# Designing a minibinder for the UPF0235 protein ENI68_04025

An arginine on a strand of the target stands out at this site, with aromatic, acidic and polar side chains of the starting binder gathered around it. The target is the UPF0235 protein ENI68_04025 from Gammaproteobacteria, and the binder is a 75-residue minibinder. All structures and effects on binding described here come from computation, not from experiment.

Target sequence: MTGATFYYWQGKTLVLRLHVQPRASRDEFCGLYGDSLKVRITAPPADGKANRHLRKYLATVFQVPTSRVNLLRGASSRSKQFTIENPRQLPGAIQPPNLKPRA

Starting design: GPEYSFDEQDEAIMRAERALNRLARERGRAVEKFGAQDMLSPAELREFIRQQRSKLGGAQRFFDYLEKVAAEKEQ

A model of the two together, with the target as the first chain:
């Protein structure tokens, strides 16, 4: 359950490695899948729909506007990375960033 | 609002990823799900970024990520 496996921080921006399972019965995080966090979503597997749905779901989980949730890579892959700017809530498996004092 | 819609950003990222994968394959390197940037040198990544960034404005976050990868490889 270390942060180095499925997430890391770039300042106040959280970077998530995700393994996405579309057409699920509900949206949910399902624990570790290799070096990724497995996420089930109800959206169809078409990449545009899955990405839009996942963006909304992550925005809800991390309590930020969707404009702060962005695809980093994996636009047409089940293996995706998203960034979340300044999340207002963290699931218990994710530790807050170790920010340096302002210079 | 934002300069690029989410769909435009996702499309630009897809195009950038395909171009990077193509470069890695042209250099005879295996490409895995998160592998193309790992198979290229810092110099190769920076040249790719230089050539592609202005063409794929919606993929700016992806190019910023690649710059980080290049910097980390030099450390």
């Amino acid at each position: 359950m270390t942060g180095a496996t499925f997430y890391y921080w770039q300042g106040k921006t959280l970077v998530l490695r995700l393994h996405v399972q579309p057409r699920a019965s509900r949206d949910e995080f399902c624990g570790l899948y290799g070096d990724s966090l497995k996420v089930r979503i109800t959206a169809p597997p078409a990449d545009g729909k899955a990405n839009r749905h996942l963006r909304k779901y992550l925005a809800t989980v991390f309590q930020v506007p969707t404009s702060r949730v962005n695809l980093l890579r994996g636009a047409s892959s089940r293996s995706k990375q998203f960034t979340i700017e300044n999340p207002r809530q963290l699931p218990g498996a994710i530790q807050p960033p170790n920010l340096k004092p302002r210079a | 609002g934002p300069e690029y819609s989410f769909d435009e950003q996702d499309e630009a990222i897809m195009r950038a990823e395909r171009a990077l994968n193509r470069l890695a394959r042209e250099r005879g390197r295996a490409v895995e799900k998160f592998g193309a940037q790992d198979m290229l040198s810092p110099a190769e990544l920076r040249e790719f970024i230089r050539q592609q960034r202005s063409k794929l404005g919606g993929a700016q976050r992806f190019f910023d990520y690649l710059e980080k990868v290049a910097a980390e490889k030099e450390q």

## 1. R61E

What happens when the binder's R61, in helix 3, becomes glutamate?

Predicted affinity is far lower. R61 rests against and hydrogen-bonds to target N70 and forms a salt bridge with target E85, whereas the mutant cannot be placed reliably. Reversing the charge probably turns attraction to E85 into repulsion.

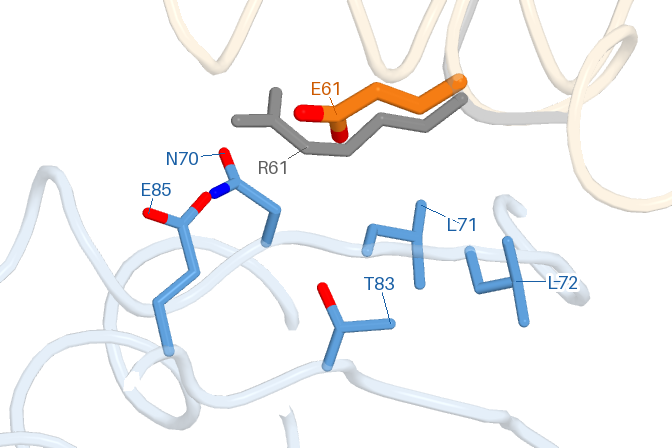
R61E is laid onto the earlier pose, with the old side chain gray, the new one orange, and target residues including N70 and E85 blue. Here and below, any dashes link polar atoms that lie close in one sampled model; only those that persist from model to model count as bonds in the text.

## 2. Y65Q

How does the binder fare with Y65Q in helix 3?

This substitution is predicted to diminish binding sharply. Y65 lies against target L72 and R73 and hydrogen-bonds to the arginine. The mutant's pose is uncertain, but glutamine can also form hydrogen bonds, so the ring's broad surface or reach may be what it lacks.

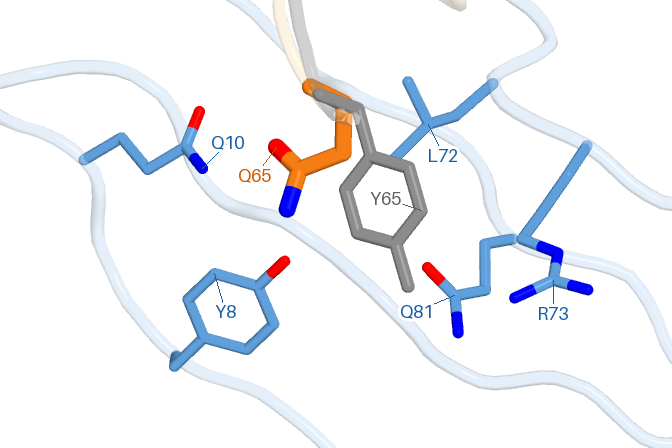
Y65Q is overlaid on the earlier pose near target L72, R73 and Q81.

## 3. K68Y

What does K68Y, farther along the binder's helix 3, do?

It is predicted to be harmless but no real help, so the starting design remains the best design so far. Lysine leans on target Q10, while tyrosine only grazes it, and binder F6 loses contact with target T66. Neither contact appears to contribute much.

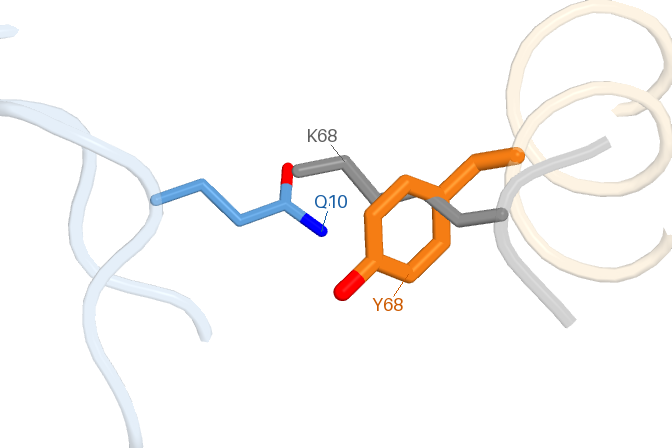
K68Y is shown beside target Q10.

## 4. E17I, F62N and K68I

What follows from combining E17I in the binder's helix 1 with F62N and K68I in helix 3?

The combination is predicted to be very harmful. E17 forms a salt bridge with target R73 and hydrogen-bonds to the target backbone at G74 and A75, while F62 touches R73 and K68 touches target Q10. The mutant has no dependable pose. Disruption around R73 is a plausible cause, but no single substitution can be blamed.

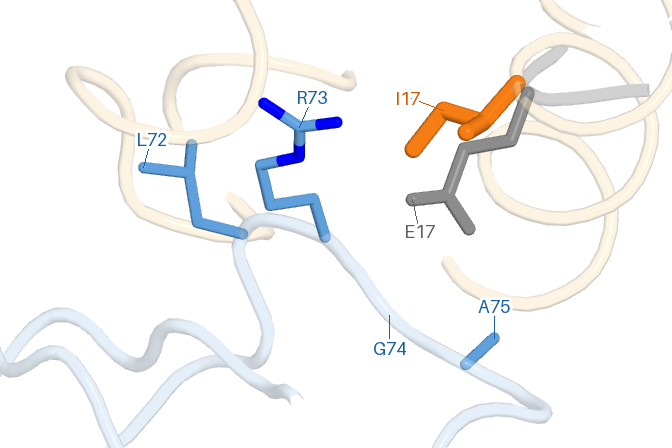
E17I is superimposed on the earlier pose by target R73, G74 and A75.

## 5. Q37D

How does Q37D, in a binder loop, affect the design?

Predicted affinity falls steeply. Q37 hydrogen-bonds to target R73, and although aspartate might seem a natural partner for arginine, no convincing complex emerges. The shorter side chain may fail to reach, or its charge may sit poorly near binder E17.

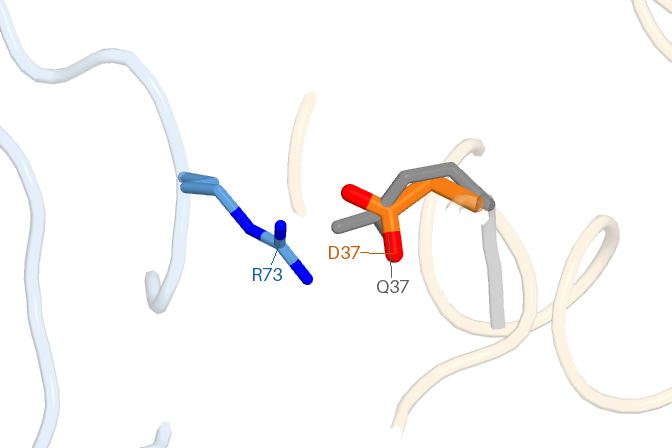
Q37D is laid onto the earlier pose next to target R73.

## 6. F6V

What if the binder's F6, in helix 1, shrinks to valine?

Predicted affinity is about the same, and the substitution is not carried forward. Phenylalanine touches target R55, T66 and S67, while valine keeps only R55. The contacts with T66 and S67 therefore seem dispensable.

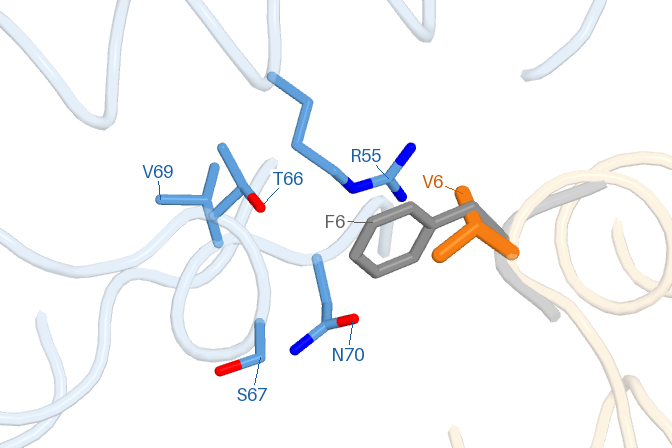
F6V appears with target R55, T66 and S67.

## 7. I13E

What is the effect of I13E in the binder's helix 1?

It is predicted to diminish binding greatly. I13 makes a hydrophobic contact with target L71, and with glutamate the binder's position becomes uncertain. A carboxylate pressed against leucine would probably give up water without gaining a polar partner.

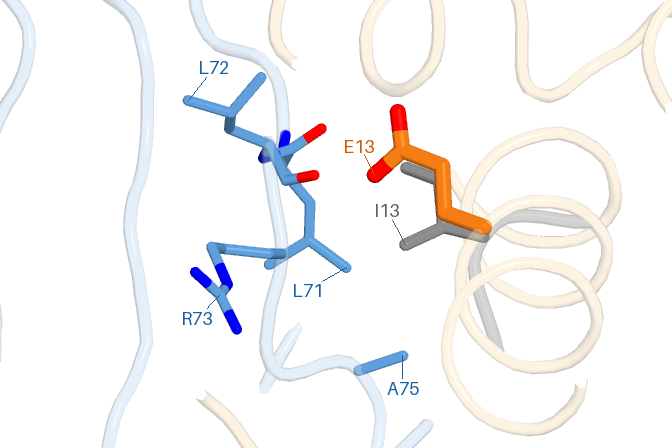
I13E is overlaid on the earlier pose near target L71 and A75.

## 8. D10F

How does the binder respond to D10F, also in helix 1?

The mutant's predicted affinity is much lower. D10 forms a salt bridge with target R55 and touches target L71, while no trustworthy pose is found with phenylalanine. A ring could suit leucine, but it cannot supply the negative charge and may be too bulky here.

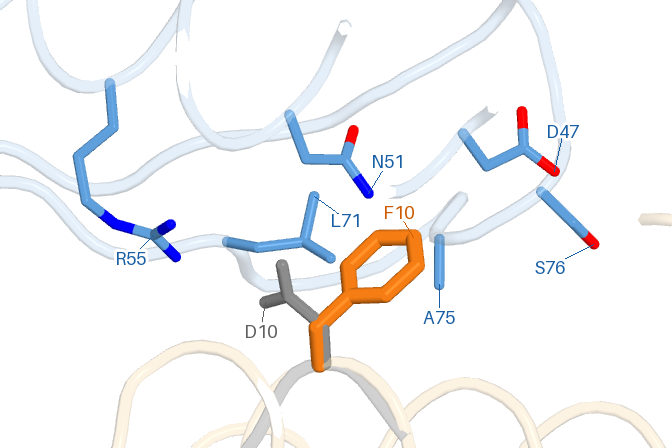
D10F is set on the earlier pose among target N51, R55 and L71.

## 9. I13D

What happens with aspartate at binder position 13?

I13D is predicted to be very harmful. The isoleucine that meets target L71 is gone, and the complex again cannot be modelled with confidence. Both acidic side chains fare badly, which suggests that this spot needs nonpolar surface.

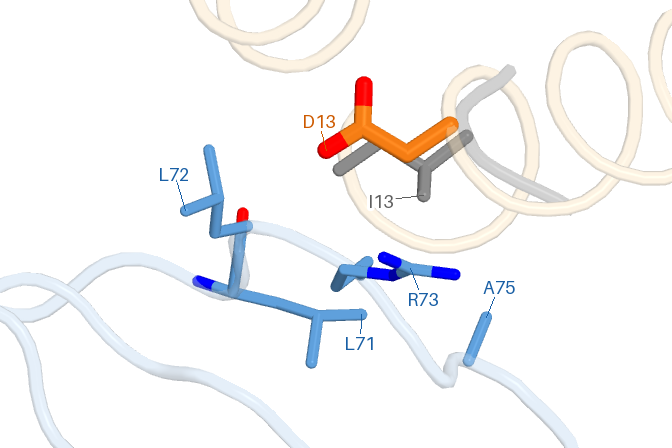
I13D is superimposed on the earlier pose beside target L71 and A75.

## 10. F62A

What does F62A, in the binder's helix 3, do on its own?

Predicted affinity is far lower. F62 lies against target R73, whereas the alanine mutant has no reliable placement. Aromatic rings pair well with arginine's flat, charged end, and a methyl group probably offers too little in exchange.

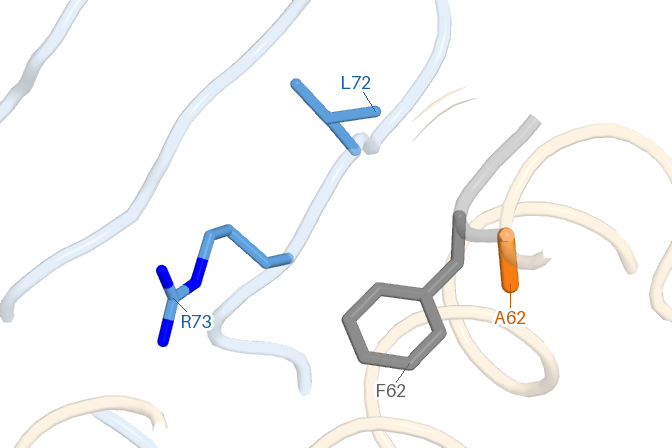
F62A is laid onto the earlier pose near target L72 and R73.

## 11. E17R

How does the design fare when binder E17 becomes arginine?

The substitution is predicted to diminish binding severely. E17 pairs with target R73 and accepts hydrogen bonds from the target backbone at G74 and A75. The mutant's contacts are uncertain, but arginine would likely repel R73 and cannot accept those bonds.

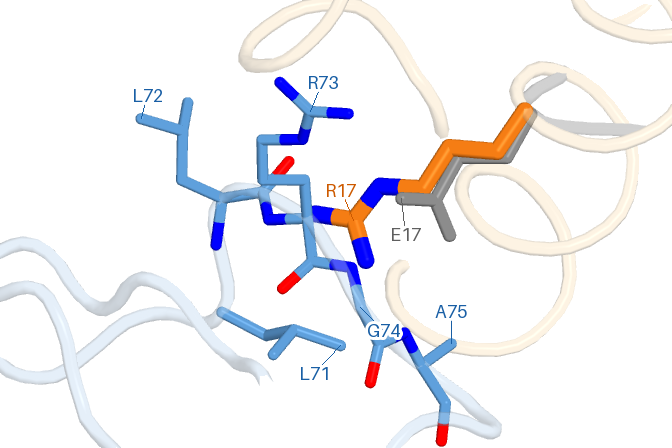
E17R is overlaid on the earlier pose with target R73, G74 and A75.

## 12. F6I

What if binder position 6 takes isoleucine?

Predicted affinity is lower, and the starting design is still the best design so far. F6 touches target R55, T66 and S67, while the mutant lacks a well-defined pose. The contacts do not explain why valine is tolerated and the similar isoleucine is not.

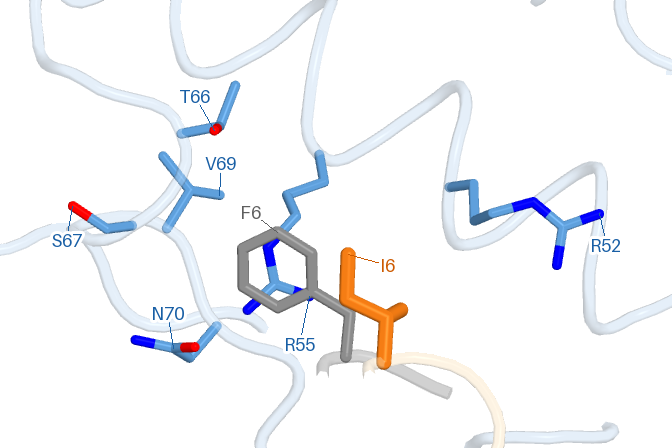
F6I is shown near target R55, T66 and S67.

## 13. D7E

What comes of lengthening the binder's D7, in helix 1, to glutamate?

D7E is predicted to boost binding, and this mutant becomes the best design so far. Both side chains form a salt bridge with target R52, and elsewhere binder K33 gains a hydrogen bond to target S79. The extra reach may preserve the charge pair while letting the binder settle more comfortably.

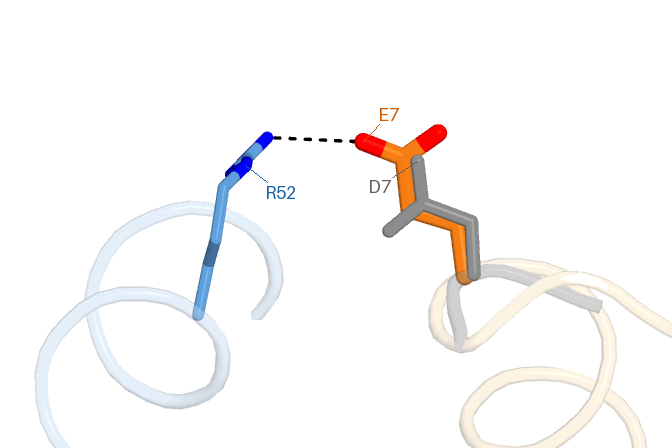
D7E appears beside target R52.

## 14. E17F, F34D and F62A

With E7 in place, how do E17F, the loop substitution F34D and F62A act together on the binder?

Together they are predicted to be very harmful. All three original residues contact target R73, with E17 also bonding to the backbone of target G74 and F34 also touching target G74, S79 and Q81. The mutant yields no credible pose. F62A alone is predicted to be very harmful in the starting design and may contribute, but this mutant cannot separate the effects.

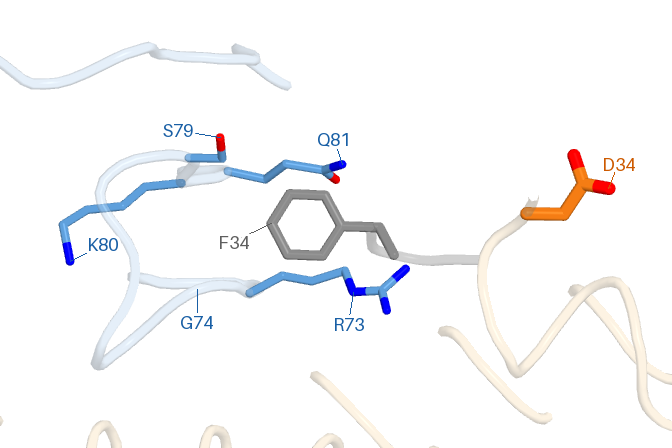
F34D is laid onto the earlier pose near target R73, G74, S79 and Q81.

## 15. F34D

What happens when F34D is the only substitution in the best design so far?

Predicted affinity is far higher, so F34D is carried forward with D7E. Aspartate keeps the backbone hydrogen bond to target R73 but gives up the ring's contacts with target R73, G74, S79 and Q81. Binder I13 now touches target A75, binder E17 bonds to the A75 backbone, and binder K68 hydrogen-bonds to target Q10. Meanwhile, binder K33 leaves target S79, and binder R61 loses its salt bridge with target E85.

Removing the ring may let helix 1 sit better against the target's loop, and a negative charge may suit the surroundings of R73. The result also points to E17F, F62A or both as the trouble in the previous mutant.

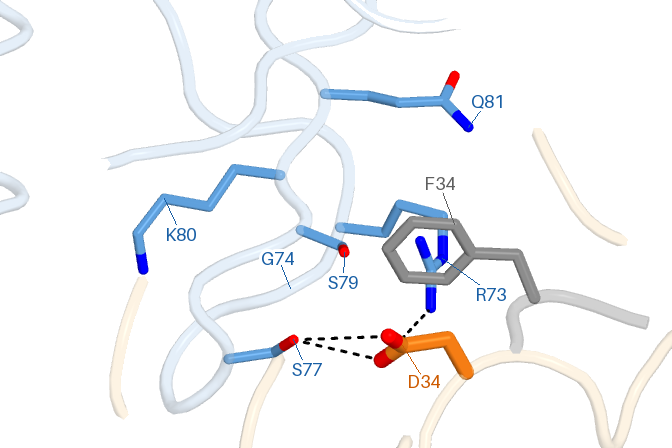
F34D is shown with target R73, G74, S79 and Q81.

## 16. E7Y

How does tyrosine fare at binder position 7?

E7Y is predicted to diminish binding, so E7 stays. Glutamate forms a salt bridge with target R52, whereas tyrosine makes no lasting contact with the target. The missing charge pair is the likely cost.

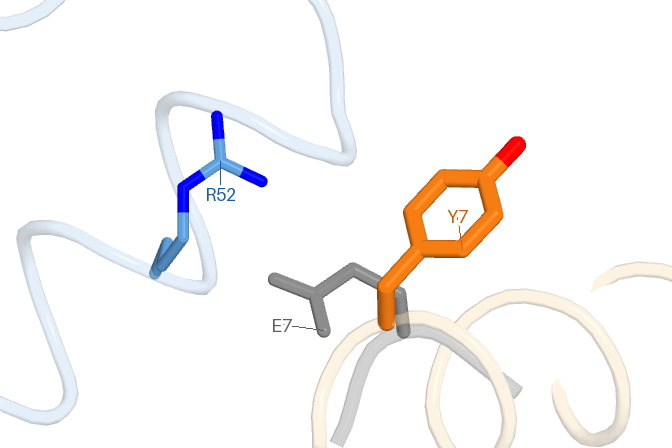
E7Y appears next to target R52.

## 17. D10E, D34T and F62H

What results from making D10E, D34T and F62H together in the binder?

The set is predicted to be helpful, and all three substitutions are kept. E10 trades the salt bridge with target R55 for contact and a hydrogen bond with target N51, while still touching target L71. T34 retains the backbone hydrogen bond to target R73. H62 lies against R73 as phenylalanine does and adds a hydrogen bond to the backbone of target L72.

Elsewhere, binder F6 leaves target T66 and gains target N51, R52 and L71. Binder E7 loses its salt bridge with R52, and binder M14 loses contact with target S76. The new hydrogen bonds and the reseated F6 may outweigh these losses, though no one substitution can take the credit.

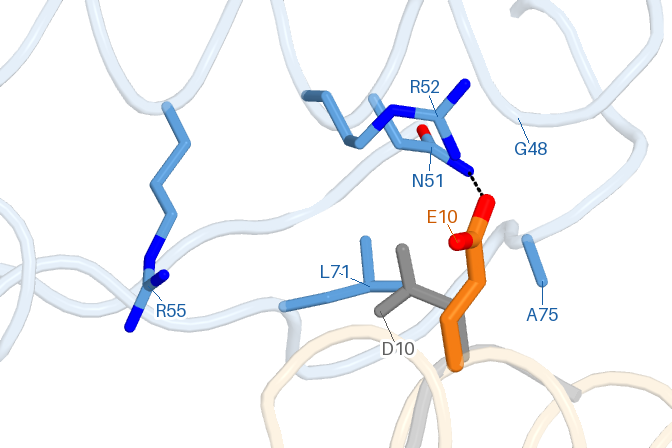
D10E is shown among target N51, R55 and L71.

## The best design overall

The best design carries D7E, D10E, F34T and F62H relative to the start. Its predicted affinity is far higher, and its interface is modelled with confidence.

Final sequence: GPEYSFEEQEEAIMRAERALNRLARERGRAVEKTGAQDMLSPAELREFIRQQRSKLGGAQRHFDYLEKVAAEKEQ

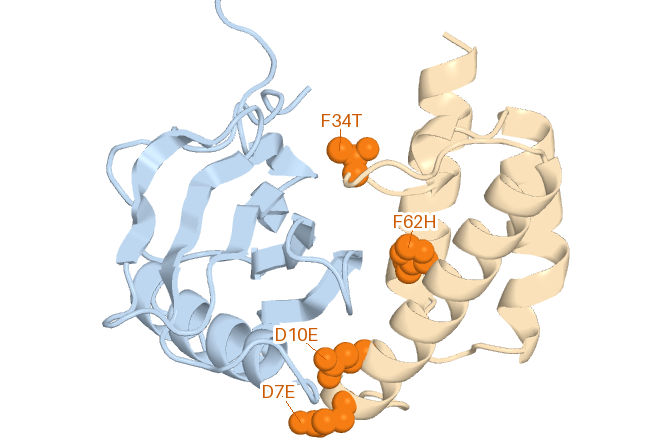
The whole final complex shows the target in pale blue and the binder in pale orange, with side chains that differ from the start as orange spheres.

## What this target wants from a binder

The predictions favor a binder that surrounds target R73. Glutamate at binder position 17 pairs with its charge and bonds to the neighboring target backbone, while rings at binder positions 62 and 65 lie against it. Histidine at 62 can also hydrogen-bond to the target's strand. In the binder's loop, glutamine is favored over aspartate at 37, and the leading designs have a small polar residue at 34.

Along binder helix 1, the predictions favor nonpolar isoleucine at 13 against target L71, with acidic residues at 7 and 10 facing the target helix that bears N51, R52 and R55. Binder F6 contacts both that helix and the target's strands in the final design. In helix 3, arginine suits position 61 beside target N70, while position 68 appears less demanding.

The predictions argue against acids at binder positions 13 and 61, arginine at 17, and replacing the rings at 62 and 65 with alanine and glutamine, respectively. They also disfavor isoleucine at 6, tyrosine at 7 and phenylalanine at 10.